Engineer: The target is the ferrous iron transporter FeoA-like domain-containing protein from Candidatus Melainabacteria.

Target sequence: MNTTLNELKKGQSAKIIEFKNPETRLQSARFGIEVGQVIKCIAKLGTVVIQKNQQQIAIGKGLSKEILVKEV

Starting nanobody, numbered sequentially along the chain: QVQLVESGGGLVQAEGSLRLSCLVSGDNAGNYALGWYRQAPGKQREFVARIWSGGYTDYADSVRGRFTISKDNSKKTLYLQMGSLQPEDTAVYYCRLGSLSPYWGQGTQVTVSS

Modelled complex:
Amino acid sequence: MNTTLNELKKGQSAKIIEFKNPETRLQSARFGIEVGQVIKCIAKLGTVVIQKNQQQIAIGKGLSKEILVKEV
Amino acid sequence: QVQLVESGGGLVQAEGSLRLSCLVSGDNAGNYALGWYRQAPGKQREFVARIWSGGYTDYADSVRGRFTISKDNSKKTLYLQMGSLQPEDTAVYYCRLGSLSPYWGQGTQVTVSS
Repeated sequence: MNTTLNELKKGQSAKIIEFKNPETRLQSARFGIEVGQVIKCIAKLGTVVIQKNQQQIAIGKGLSKEILVKEV
Repeated sequence: QVQLVESGGGLVQAEGSLRLSCLVSGDNAGNYALGWYRQAPGKQREFVARIWSGGYTDYADSVRGRFTISKDNSKKTLYLQMGSLQPEDTAVYYCRLGSLSPYWGQGTQVTVSS
């Protein structure tokens, strides 16, 4: 089931599927976020905090609405 | 230089259907999110439907299940298939490209009679 990253709940893991616009892709790339990666939502604190490998990354609410994911 | 030209608006009876088209010109315009917005008299312009650069679609709750957005990249055309139309769908419908530096069409009038 595909949803946006901001709708992922704490404890859920998901695969990055696509970005809304090229600018979204570029901004996400600055955090090392790419299509095909699996991430886990570890906190929701106004931002969406994800675990990617050994890194914890806080994604702004606005950007998180522009990233399509599929729960795994 | 992006241009957006809407067409297909008109007068339709309630419960009827209408298909809007938006011809999208400009280099790489198909790489951006494309969408439809509408503005009824005396109201703010509101989001209707959007198709993301990769093909994901999202809709306003008021039109979900009744409207379908699609695009044909070979014809450089964005579509809005509108079904089960109601008088509250009466508005000028605008085509939009992009999120950071949006381009807008001139609009096409849709009028739904009861």

Analyst: Every structure and effect on binding here is a computer prediction, not a measurement.

Engineer: What do R50->K and Y56->N, both in the binder's CDR2, do?

Analyst: The variant ranks worse than the starting design, which stays the baseline. Binder R50 lies against target K20 despite their shared positive charge, and binder Y56 rests on target L68. Lysine keeps that charge, while asparagine offers the leucine little hydrophobic surface. That may be the cost, but the variant has no reliable placement, so its contacts are unknown.

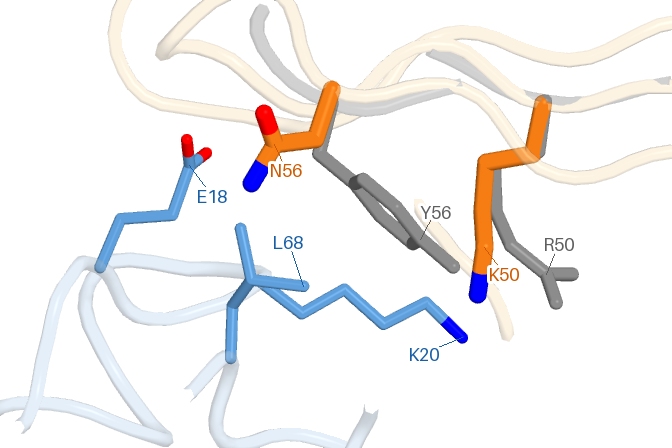
R50->K and Y56->N are overlaid on the baseline pose near target E18, K20 and L68, with old side chains gray, new ones orange and target residues blue. Here and below, any dashes link polar atoms that lie close in one sampled model; the text counts only contacts that most of the models share.

Engineer: How about two arginines in CDR2, S53->R and Y56->R?

Analyst: The pair is predicted to be damaging. The binder's small S53 hydrogen-bonds to the backbone of target F19 and K20. Arginine may be hard to fit there, and at binder position 56 it removes the ring beside target L68. No dependable binding geometry emerges to separate these effects.

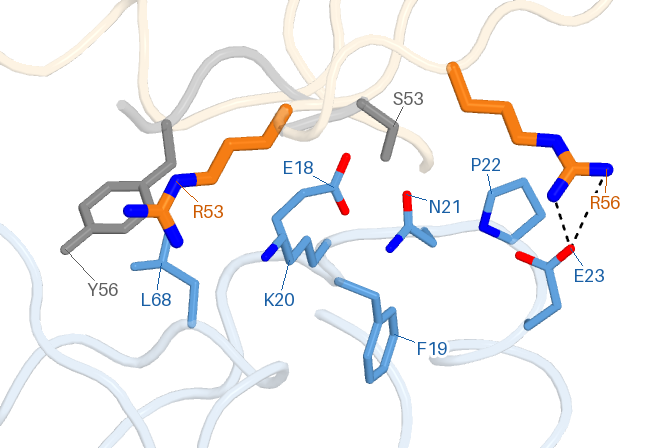
S53->R and Y56->R are shown with target E18 through E23 and L68.

Engineer: And N31->R in CDR1 with S53->L?

Analyst: That ranks worse, and the binder's position becomes uncertain. Binder N31 only grazes target P22, so it has little contact to lose. Leucine at binder position 53 lacks serine's hydroxyl for bonding to the target backbone, a plausible cause, though the arginine may contribute.

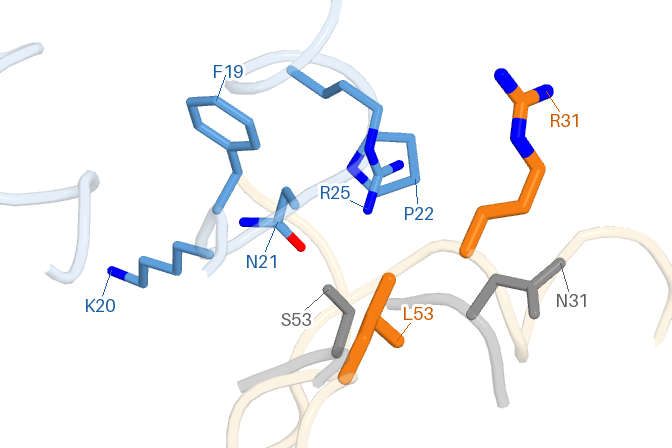
S53->L and N31->R are laid onto the baseline pose beside target F19 through P22 and R25.

Engineer: What happens with Y32->G in CDR1 and G54->E in CDR2?

Analyst: Together they are predicted to be damaging. Binder Y32 gives up the ring that rests against target P22. Binder G54 bonds through its backbone to target E18, so glutamate would bring one acid close to another. Either could matter, but there is no trustworthy model of the new complex.

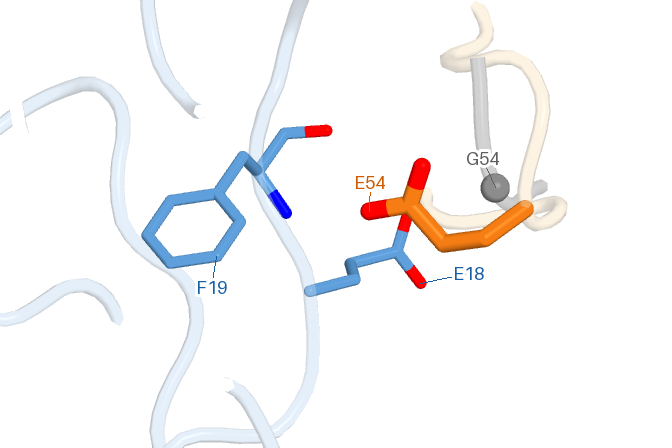
G54->E is superimposed on the baseline pose next to target E18 and F19.

Engineer: How does D58->E in CDR2 fare with G98->D in CDR3?

Analyst: It ranks far better, and both changes enter the baseline. Binder D58 has no consistent contact, whereas the longer E58 just reaches target T4. Binder position 98 goes from brushing target N21 to bonding with it through its own backbone. Binder S99 loses its hydrogen bond to that asparagine, while the backbone of binder L100 gains one to target E23. Replacing a flexible glycine may settle CDR3, and an acid may suit nearby target K20, but neither change is tested alone.

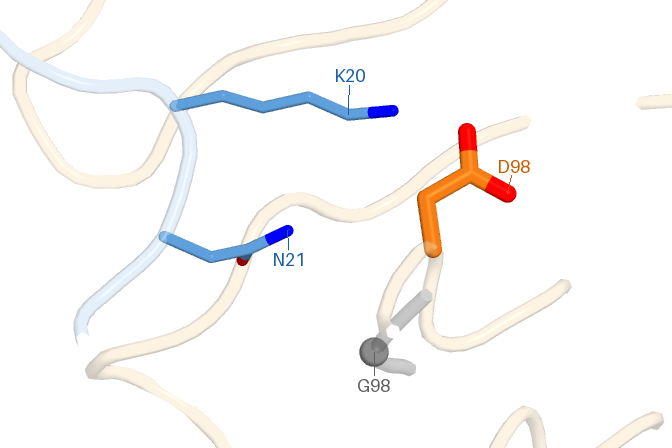
G98->D is shown with target K20 and N21.

Engineer: From that baseline, what about W52->Y and Y56->N in CDR2?

Analyst: The prediction is severely damaging, with no credible placement on the target. Binder W52 sits at the heart of the site, against target T4, E18 through K20, and K65 through L68. Tyrosine probably cannot cover as much as the broad indole, and asparagine at binder position 56 removes the neighbouring ring as well.

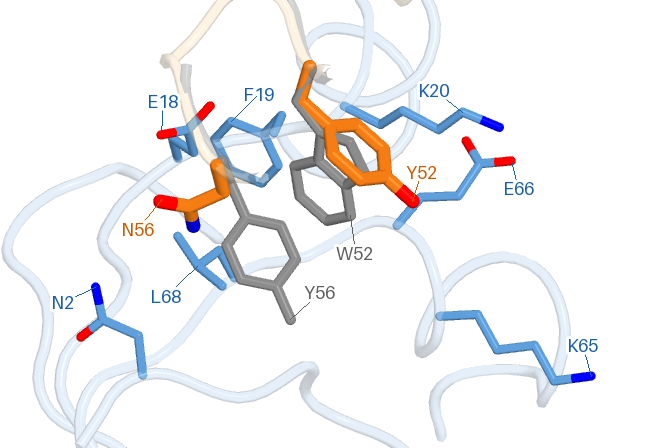
W52->Y and Y56->N are overlaid on the baseline pose among target N2, E18 through K20, K65, E66 and L68.

Engineer: Suppose the changes are G54->N and Y56->H.

Analyst: That variant ranks far worse. Binder N54 leans on target E18 but lacks glycine's backbone hydrogen bond, and binder W52 loses contact with that glutamate. Binder H56 still meets target L68. Even a new salt bridge from binder D98 to target K20 does not compensate. The added side chain may disturb the CDR2 turn, and histidine may be too small or polar a replacement for tyrosine.

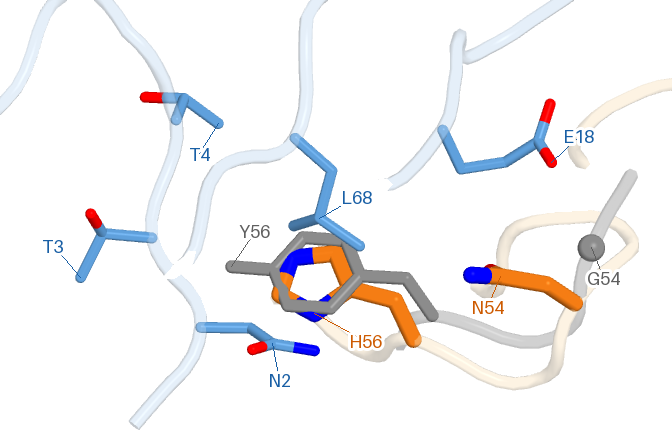
Y56->H and G54->N appear with target N2, T3, T4, E18 and L68.

Engineer: What comes of W52->H with D98->Y?

Analyst: They are predicted to be highly damaging, leaving the binding geometry unresolved. Histidine offers much less surface than the binder's central tryptophan. Tyrosine could in principle keep binder D98's backbone bond to target N21, but it adds bulk and removes a negative charge. Both changes are plausible contributors.

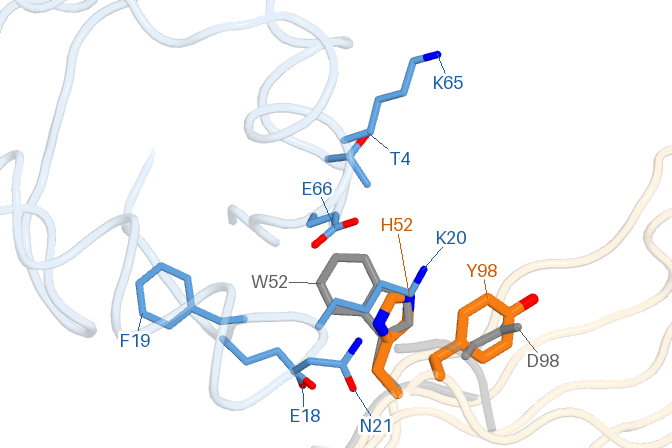
W52->H and D98->Y are placed on the baseline pose with target T4, E18 through N21, K65 and E66.

Engineer: And G55->K in CDR2 with S99->Q in CDR3?

Analyst: This ranks worse. Before and after, binder position 55 only skims target E18, and binder position 99 skims target N21 and E23. The visible loss is at binder L100, which gives up both its backbone bond and its packing with target E23. Peripheral changes can apparently unsettle a neighbour.

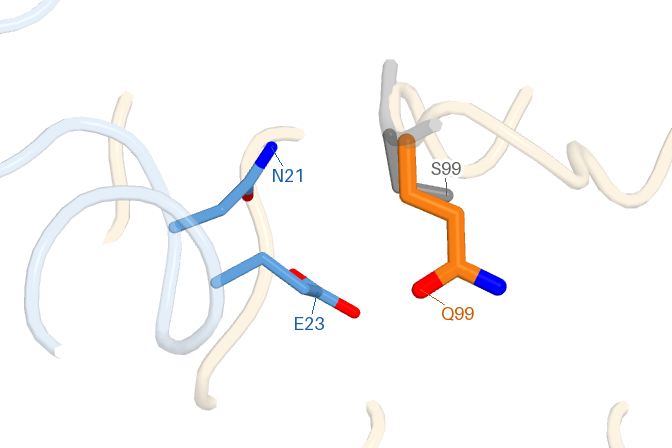
S99->Q is shown beside target N21 and E23.

Engineer: What about A33->I in CDR1 together with D98->S?

Analyst: The combination ranks far worse. In the baseline, binder A33 nestles against target K20, and the backbones of binder A33 and D98 both bond to target N21. The variant docks differently, with I33 against target E18 and S98 hardly reaching it. Branched isoleucine may not fit the original arrangement, or the lost aspartate may have helped hold it.

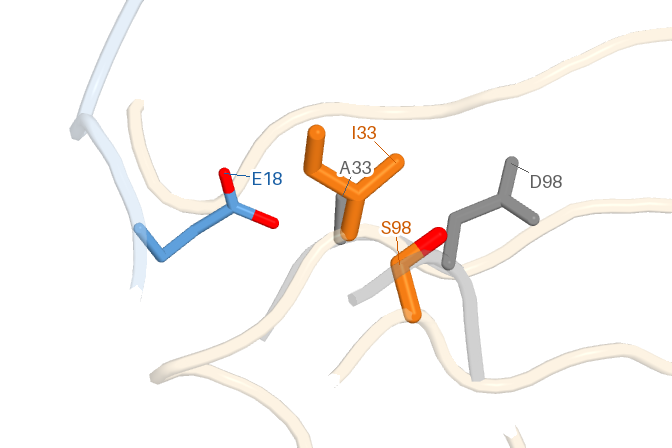
A33->I and D98->S are shown near target E18, with the old binder laid onto the new pose.

Engineer: How do Y32->T and A33->R, side by side in CDR1, turn out?

Analyst: They are predicted to be advantageous, and both join the baseline. Binder T32 keeps tyrosine's contact with target N21 but leaves P22. Binder R33 lies along target K20, and its backbone now bonds to that lysine's backbone instead of to N21. It brings like charges together, although binder R50 is no longer close to that lysine.

Elsewhere, binder S53 gains a backbone bond to target E18, binder Y56 reaches target N2, and binder D98 settles against target K20, while binder L100 loses its bond to target E23. The benefit may come from this wider adjustment, and neither change can take sole credit.

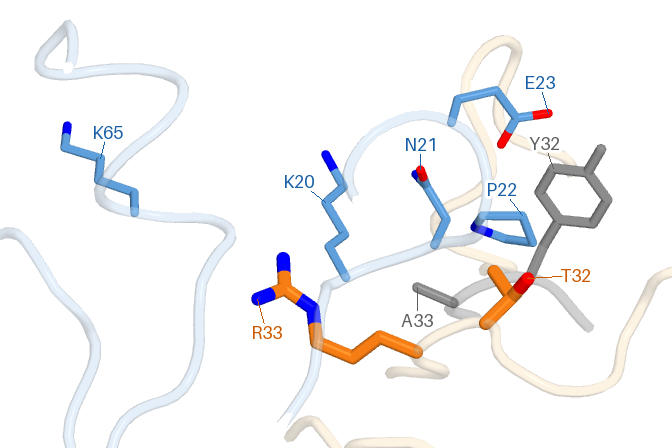
Y32->T and A33->R appear with target K20 through E23 and K65.

Engineer: With those in place, what do S53->R and the CDR3 change L100->S do?

Analyst: The variant ranks far worse and has no convincing docked arrangement. Binder S53 now bonds to target E18 through both backbone and side chain, while binder L100 rests against target E23. Arginine might seem suited to a glutamate, but losing a short, well-placed hydroxyl along with leucine's surface may outweigh any attraction.

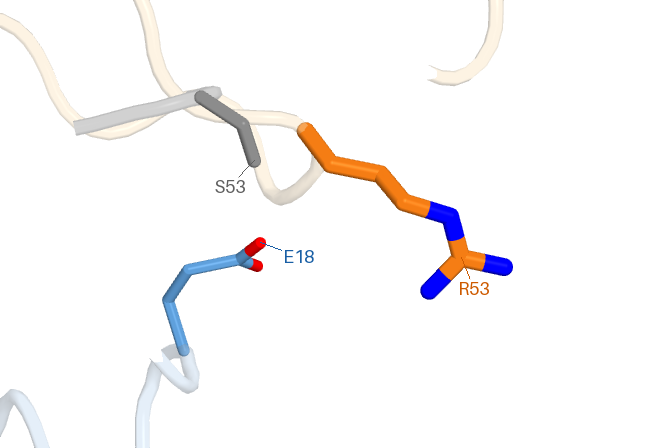
S53->R is shown next to target E18.

Engineer: What if S53->R comes with the reversion R33->A?

Analyst: That is predicted to be damaging. The backbone bonds survive, from binder A33 to target K20 and from binder R53 to target E18. However, serine's side-chain bond and the packing of binder R33 disappear, and binder R50 is again close to the positive charge of target K20. The side chains therefore seem to matter even where backbone bonds persist.

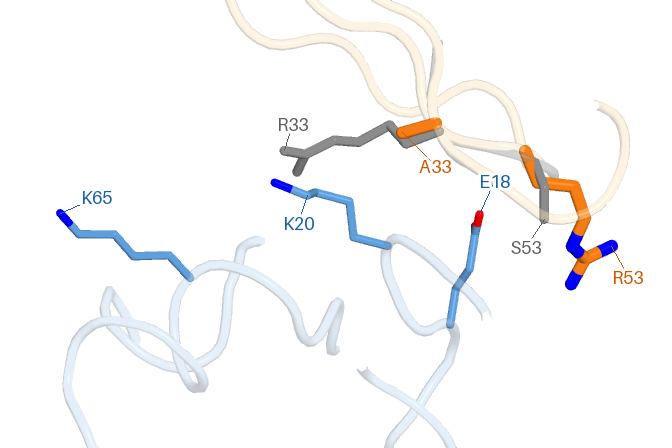
R33->A and S53->R appear with target E18, K20 and K65.

Engineer: How about N31->I and Y56->W?

Analyst: They rank far worse, with no reliable fit to the target. Binder N31 lightly borders target F19 through P22. Binder Y56 fits against target N2 and L68 and hydrogen-bonds to the backbone of N2. Tryptophan is aromatic too, but its larger ring and missing hydroxyl may not suit that spot. The isoleucine's share is unknown.

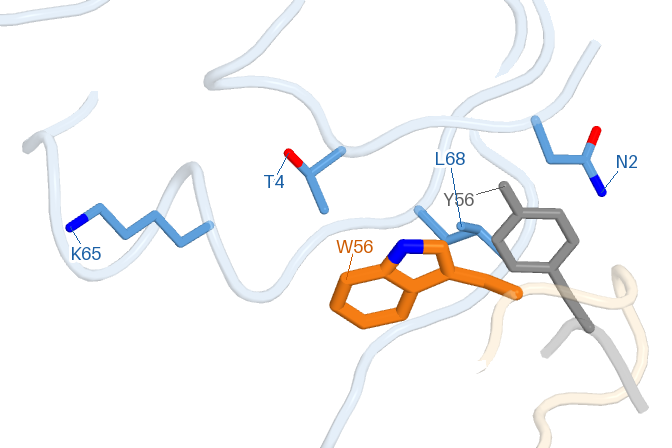
Y56->W is shown among target N2, T4, K65 and L68.

Engineer: And G55->S with Y56->L?

Analyst: A strongly damaging effect is predicted. Leucine remains hydrophobic, which could suit target L68, but its side chain cannot bond to target N2. Binder G55 scarcely meets target E18, so serine might act by restricting the turn. These are inferences, since the variant's placement is uncertain.

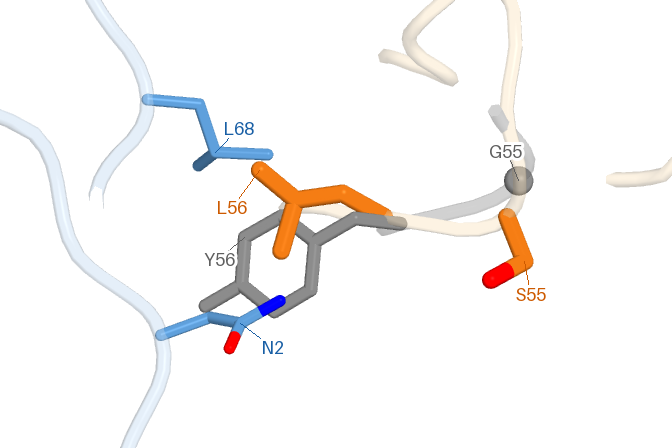
Y56->L and G55->S are overlaid on the baseline pose near target N2 and L68.

Engineer: What does R33->A do alongside Y56->A?

Analyst: It ranks far worse. Binder A56 loses the hydrogen bond and retains only faint contact with target N2 and L68. Binder A33 keeps its backbone bond to target K20 but not the packing, and binder R50 is back beside that lysine. The same reversion costs less with S53->R, which suggests that removing the tyrosine is a substantial part of this loss.

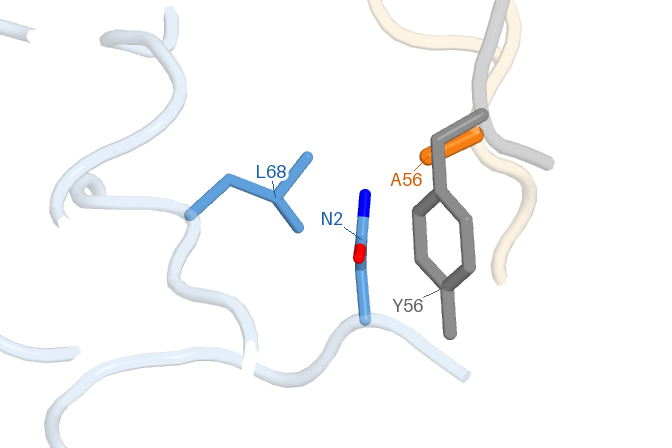
Y56->A is shown with target N2 and L68.

Engineer: Which design is best overall?

Analyst: The one carrying Y32->T, A33->R, D58->E and G98->D. It ranks far better than the start, and its interface is predicted with moderate confidence.

Its sequence is: QVQLVESGGGLVQAEGSLRLSCLVSGDNAGNTRLGWYRQAPGKQREFVARIWSGGYTEYADSVRGRFTISKDNSKKTLYLQMGSLQPEDTAVYYCRLDSLSPYWGQGTQVTVSS

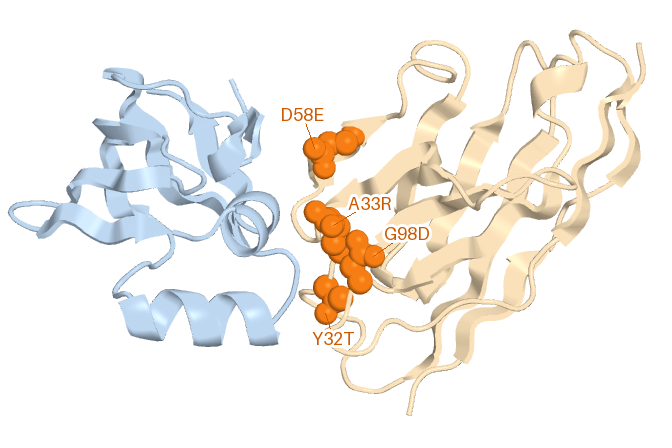
The whole final complex is shown with the target pale blue, the binder pale orange and side chains that differ from the start as orange spheres.

Engineer: So what does this target want from a binder?

Analyst: The predictions favor an aromatic core in CDR2. Binder W52 spans target T4, E18 through K20, and E66 through L68. Binder Y56 supplies a ring for target L68 and N2, plus a hydroxyl for the latter's backbone. Between those aromatics, the small binder residues S53 and G54 hydrogen-bond to target E18.

Around the target's K20 and N21 loop, they favor binder T32 with R33, and D98, introduced together with the peripheral E58. These loop contacts rely on packing and backbone bonds, while binder L100 adds nonpolar surface against target E23. Charge alone is a poor guide, since binder R33 and R96 both remain near target K20.

The predictions argue against shrinking binder W52, replacing Y56, enlarging positions 53 through 55, or loosening the contact made by L100. Because every variant pairs two changes, these preferences are firmer for the combinations than for any single residue.